The target was the ribosomal silencing factor RsfS from a Nitrospinota bacterium.

Target sequence: MKKDFTPDQKKQIYACYHALMDKKAEEVLVLDLRGISSVADFFVICHGGSQRQVQAISDNVEQAFRSGGVKDYRVEGRETGTWVLMDFHDIVVHVFYHTARAFYALENLWSDARTLEGREIQAWG

Starting nanobody, numbered sequentially along the chain: QVQLQESGGGLVQPGGSLRLSCTASESVDLIFFSGWYRQISGKERELVARISGSGGNTDYSDSVKGRFTITRDNTKNTVYLQMNSLKRGDTAVYYCNAELYSNRREQNIWGQGTQVTVSS

Co-folded model of the target and the binder:
């Protein structure tokens, strides 16, 4: 059931997680969707306490992926800061304002997916 | 391209009930929410009810709360609006709506509308 992570996956997930924590993103959740969904290999879901913080988190995450060489990615919703969706191909990152997160509850779409622990991810750095 | 088809509209007396259905043309891996809007003649389209993709969360406008119920059956790609205790003021064209993620894009999809008329 559990799948190993490649060195590239560990590097990307760690960089993403670090960028989120640097901007104090809250309730960070990393879902392993490999073999479960065709949308992406991993979903990263978090929230901020203000629209400005959501934008700051999103900008930092985008810079982290860009610095890691990811190209042709897509960003939706940056202007409002209510829900920013960033599609980096294998990893899709959702940065919500906290009330929007509560309604969409995206993690409930894949209730049987493995979640990665923050301590586990930090050990990859 | 995902298409939405409404059904179940019609003429009903005040106090009556109707059930609207909205079926998607194909299964979609990521639906953020589905909903029903209505357009009362001479007014702008307004939210009636919406339901999260998983079905766990719902929102209703104050004017329909307690009378209308939105549900979803993902095995049938269908969202329902049960409308009870209908009033003349509920007369409108009802539109199904979905916000989803397909082809690496957020997409906002609308049905063609179904008429609900409440009249004695």

Nothing was tested at the bench, so all structures and changes in binding are computed predictions.

## Step 1

With I31V + F32I + R50E, the nanobody was expected to be a much weaker binder than the parent sequence. No reliable pose emerged. Its Phe32 in CDR1 had rested against target Trp83, Leu85, Tyr104 and Leu106, a hydrophobic patch that isoleucine may fill poorly. Binder Arg50 had contacted target Phe103, while Ile31 was marginal.

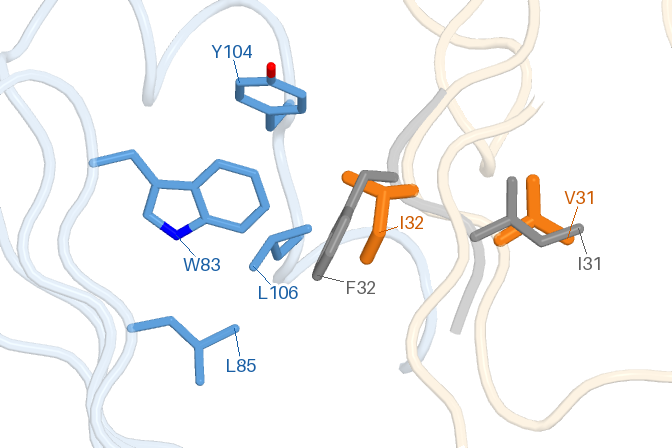
F32I and I31V on the parent pose near target Trp83, Leu85, Tyr104 and Leu106, with old side chains gray, new ones orange and target residues blue. These views use one predicted model apiece and draw its polar contacts as dashes; the discussion ignores those that don't recur across predictions.

## Step 2

F32M + F33Y + R105F was also expected to be a far weaker binder, and could not be placed with confidence. Removing the binder's Arg105 from beside target Arg74 should have eased repulsion. Any benefit was perhaps outweighed in CDR1, where Phe32 lost its ring and Phe33, which lay against target Tyr104, gained a hydroxyl.

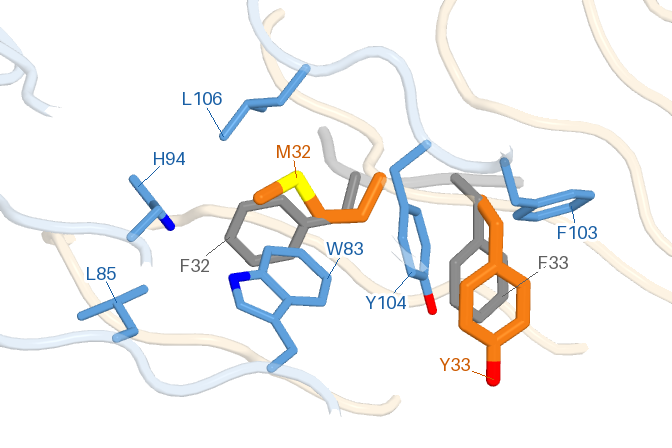
F32M and F33Y near target Trp83, Leu85, Phe103 and Tyr104.

## Step 3

F33M + N57Y + D59W gave what was expected to be a much weaker binder. Asn57 in CDR2 had hydrogen-bonded to the backbone of target Ala102 and Phe103. Two large rings at 57 and 59 may have crowded this spot as position 33 lost its own, though no dependable pose confirmed this.

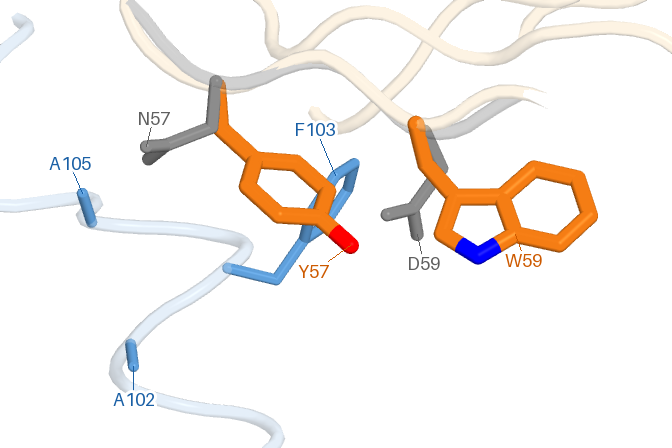
N57Y and D59W on the parent pose beside target Ala102 and Phe103.

## Step 4

After I31V + F32L + L100F, a far weaker binder was expected, with no settled pose. Binder Ile31 had only grazed target Leu109, and Leu100 in CDR3 had no lasting contact. Loss of the Phe32 ring was therefore the likeliest cause, although the other swaps could have altered loop shape.

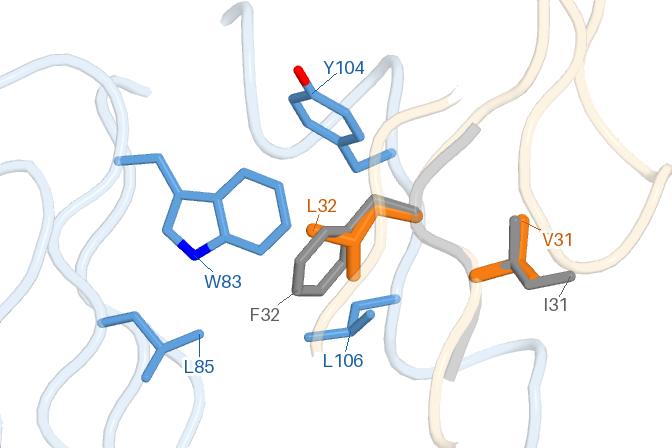
F32L and I31V near target Trp83, Leu85, Tyr104 and Leu106.

## Step 5

The R50Y + S54N + Y101K variant was expected to be a much weaker binder. Its placement was uncertain. Tyr101 in CDR3 had lain against target Val39, Leu85 and Asp87 and hydrogen-bonded to the aspartate. Lysine could pair with that acid but would probably cover the hydrophobic neighbors poorly. The CDR2 swaps also changed residues touching target Phe103 and Asn108.

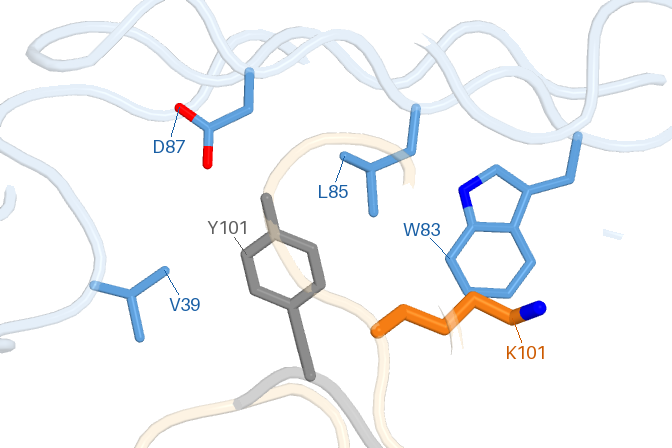
Y101K on the parent pose near target Val39, Leu85 and Asp87.

## Step 6

I51P + N57Y + R104I was expected to yield a far weaker binder, and no credible complex formed. The binder's Arg104 had made a salt bridge with target Asp87 and hydrogen bonds to His89 and the Asp72 backbone, which isoleucine cannot supply. Position 57 lost its small polar group, and Pro51 may have distorted CDR2.

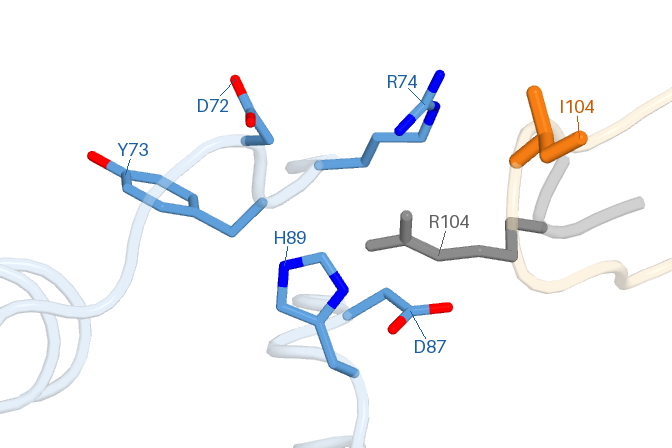
R104I on the parent pose near target Asp72, Arg74, Asp87 and His89.

## Step 7

With L30V + S54D + E106Y, the nanobody was expected to be a stronger binder, and it became the parent sequence. Its Glu106 in CDR3 had sat beside target Glu76. Tyrosine removed that pairing of like charges and contacted both Glu76 and Leu85, a plausible source of the gain.

Binder position 30 moved from target Val39 and Phe43 to Trp110, while Phe32 gained target Phe43 and Leu109. Asp54 only brushed target Asn108 and Leu109, and Tyr101 lost its packing against target Leu85 and Asp87. No swap could be credited alone.

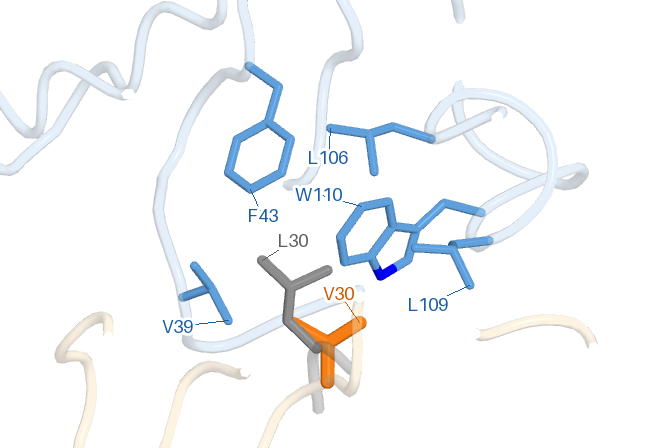
L30V near target Val39, Phe43 and Trp110.

## Step 8

G56S + E99L + Y106G was expected to be a much weaker binder than the new parent sequence. Binder Leu99 kept target Trp83 and added Leu85, but Gly106 gave up the tyrosine's contacts with target Glu76 and Leu85, which probably mattered more. Position 56 stayed clear of the target, while neighboring Asn57 lost its backbone bond to target Ala102.

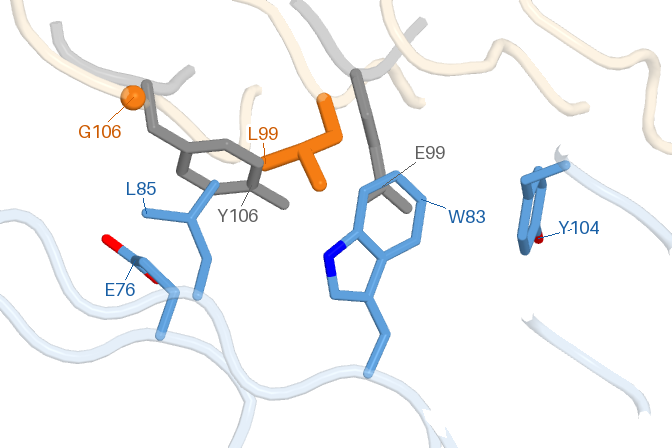
E99L and Y106G near target Glu76, Trp83 and Leu85.

## Step 9

F33E + N57S + R105Y produced what was expected to be a stronger binder, and was carried forward as the parent sequence. Glu33 in CDR1 kept the contact with target Tyr104, added a hydrogen bond to it and reached Phe103. The binder's Ser57 retained the backbone bond to target Phe103, though not to Ala102.

Binder Tyr105 hardly met the target but removed a positive charge near its Arg74, and Asp54 gained a hydrogen bond to target Asn108. Better polar pairing and less repulsion may both have contributed.

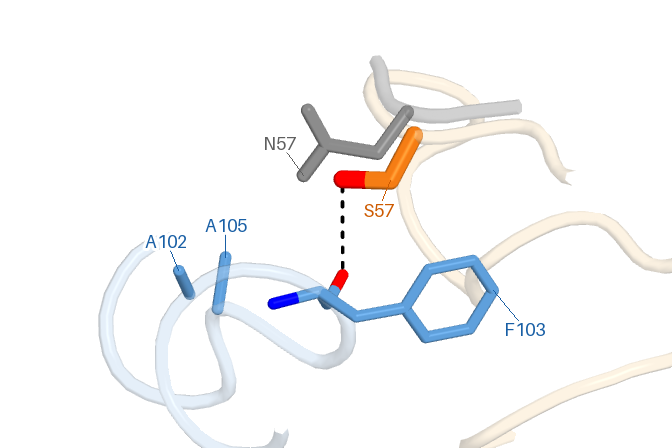
N57S beside target Ala102, Phe103 and Ala105.

## Step 10

D29P + S57I + Y106H was expected to make a far weaker binder. No trustworthy pose was found. The side chains of proline and isoleucine could not replace the hydrogen bonds from binder Asp29 to target Ser38 and from Ser57 to the target Phe103 backbone. Histidine also offered less surface to target Glu76 and Leu85.

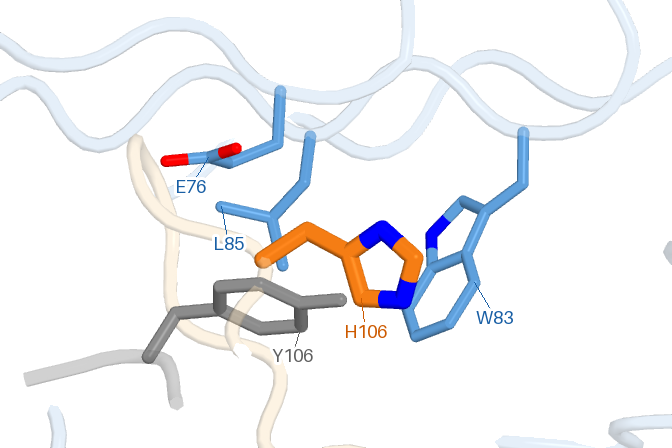
Y106H on the parent pose near target Glu76, Trp83 and Leu85.

## Step 11

For S52R + D59N + Y101F, the expectation was a much weaker binder, without a well-defined pose. Binder position 101 lost the hydroxyl that bonded to target Asp87. In CDR2, arginine may have been too long for the place of Ser52 against target Phe103, while Asp59 had been peripheral.

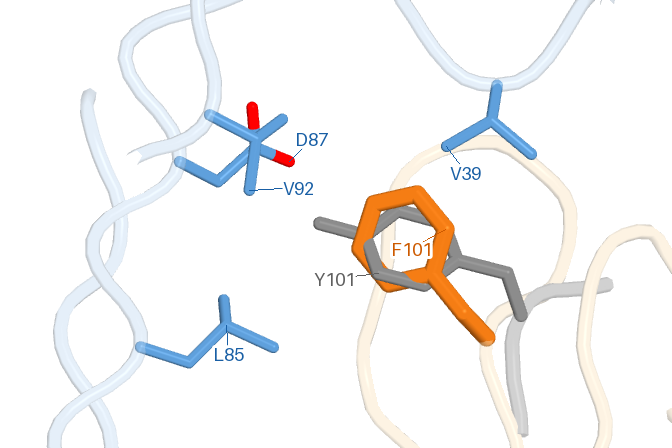
Y101F near target Val39, Leu85 and Asp87.

## Step 12

S52R + Y101F + Y106P was likewise expected to be a far weaker binder. The pose shifted, with binder Arg52 still on target Phe103. Its Phe101 left target Val39 and Asp87 for Phe43, Trp83, Leu106 and Trp110, and Pro106 met only target Trp83. Binder Asp29 lost its bond to target Ser38, so the new hydrophobic contacts apparently did not repay the lost anchors.

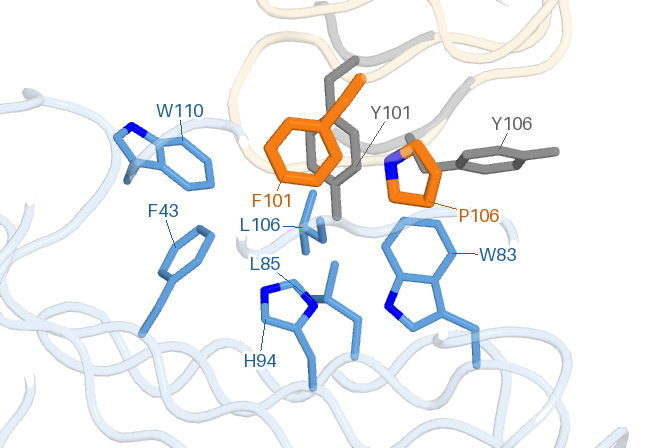
Y101F and Y106P near target Phe43, Trp83, Leu106 and Trp110, with the parent laid onto the new pose.

## Step 13

With V30F + F32L + S52Y, a much weaker binder was expected, and its position was unresolved. Rings replaced the binder's compact Val30 and Ser52, possibly crowding target Trp110 and Phe103. Meanwhile, binder position 32 lost the ring that had spanned target Phe43, Trp83, Leu106 and Leu109.

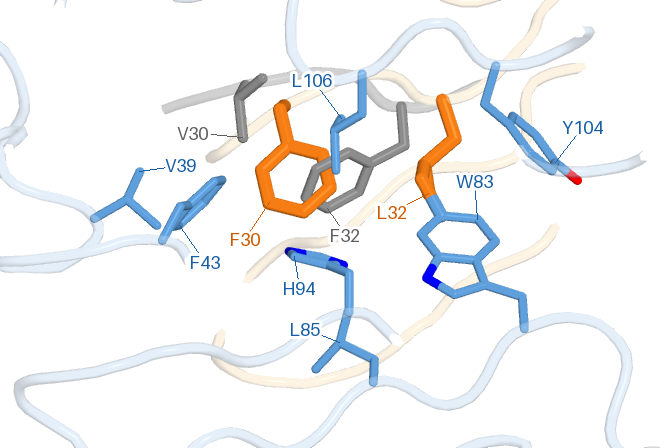
F32L and V30F near target Val39, Phe43, Trp83 and Leu106.

## Step 14

The V30L + F32L + E33L variant was expected to be a weaker binder. Its Leu30 added target Val39 and Leu109, but Leu32 kept only Trp83 and Leu106 from the phenylalanine's patch. Binder Leu33 still lay against target Phe103 and Tyr104 without the hydrogen bond, although Glu99 gained one to that tyrosine. Binder Asp29 lost target Ser38 and Val39. Leucines apparently could not substitute for the ring and polar contacts of CDR1.

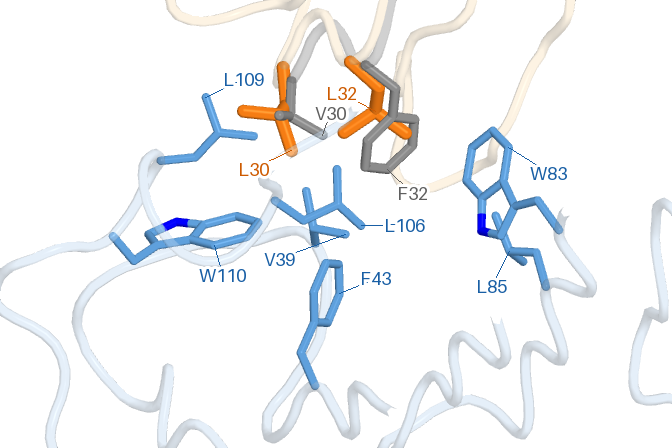
F32L and V30L near target Val39, Phe43, Trp83, Leu109 and Trp110.

## Step 15

F32W + G53E + D54N was expected to be a far weaker binder and gave no convincing pose. Tryptophan may have overfilled the site of binder Phe32. In CDR2, glutamate added bulk and charge near target Leu109, and the residue bonded to target Asn108 lost its charge.

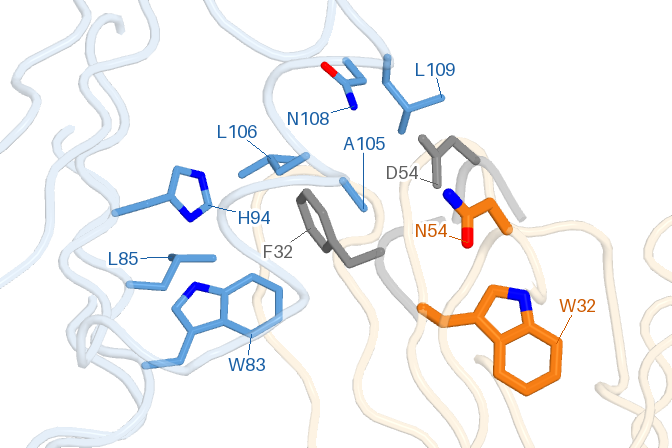
F32W and D54N near target Trp83, Leu106, Asn108 and Leu109.

## Step 16

After D29Q + Y101S + R104S, the nanobody was expected to be a much weaker binder, again with no firm placement. Its Arg104 had by then only skimmed the target. The likelier costs were lengthening Asp29, which bonded to target Ser38, and shortening Tyr101, which reached target Val39 and Asp87.

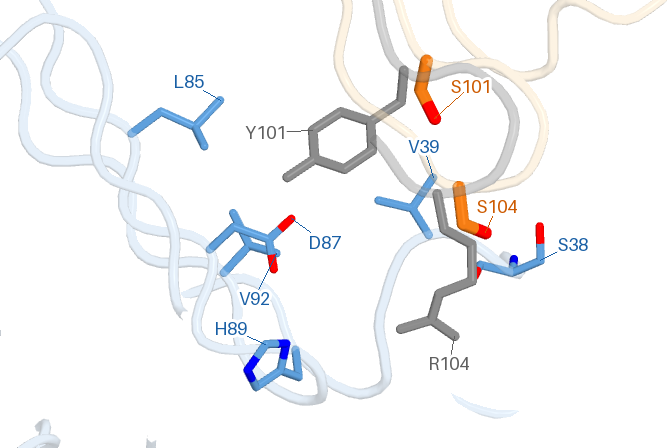
Y101S and R104S on the parent pose near target Ser38, Val39, Asp87 and His89.

## Step 17

Y101F + R104G + Y106F was expected to result in a far weaker binder. The nanobody docked elsewhere, with Phe101 on target Tyr14, Ala15 and His18, Phe106 on target Lys11, and Gly104 making little contact. Losing both hydroxyls and loosening CDR3 with glycine may have undermined the fit near target Asp87 and Glu76.

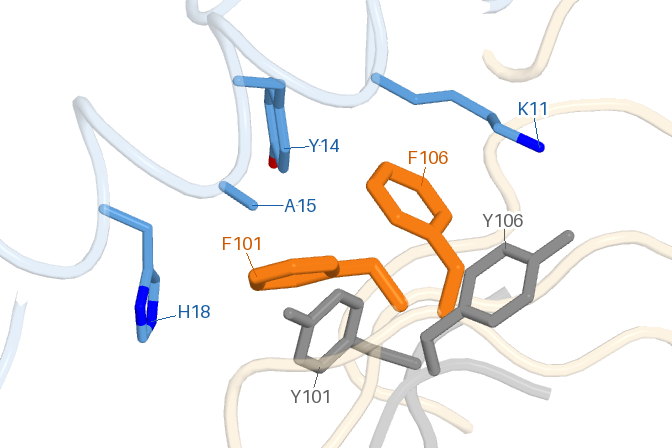
Y101F and Y106F near target Lys11, Tyr14, Ala15 and His18, with the parent laid onto the new pose.

## Final design and target preferences

The step 9 sequence was best overall. It carried L30V + F33E + S54D + N57S + R105Y + E106Y, had a confidently modelled interface and was expected to be a much stronger binder than the starting nanobody.

Final sequence: QVQLQESGGGLVQPGGSLRLSCTASESVDVIFESGWYRQISGKERELVARISGDGGSTDYSDSVKGRFTITRDNTKNTVYLQMNSLKRGDTAVYYCNAELYSNRYYQNIWGQGTQVTVSS

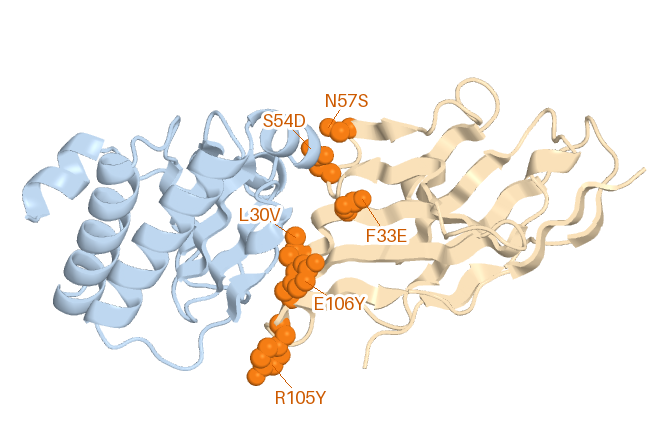
The final complex, with the target pale blue, the binder pale orange and side chains differing from the start as orange spheres.

The predictions favored a hydrophobic center with polar contacts around it. At the center, binder Phe32 covered target Phe43, Trp83, Leu106 and Leu109, with compact Val30 against target Trp110. In CDR3, tyrosine was preferred at 101, for target Val39 and Asp87, and at 106, for target Glu76 and Leu85.

Around these, the predictions favored hydrogen bonds from binder Asp29 to target Ser38, Glu33 to target Tyr104, Asp54 to target Asn108 and a small polar residue at 57 to the target Phe103 backbone. Binder Arg50 and Ser52 also contacted that phenylalanine.

Because swaps always came in groups, these preferences remained inferences. The predictions argued against like charges beside target Arg74 and Glu76, bulky side chains at binder positions 52 and 57, and replacing binder Phe32, Tyr101 or Tyr106, even with another aromatic residue.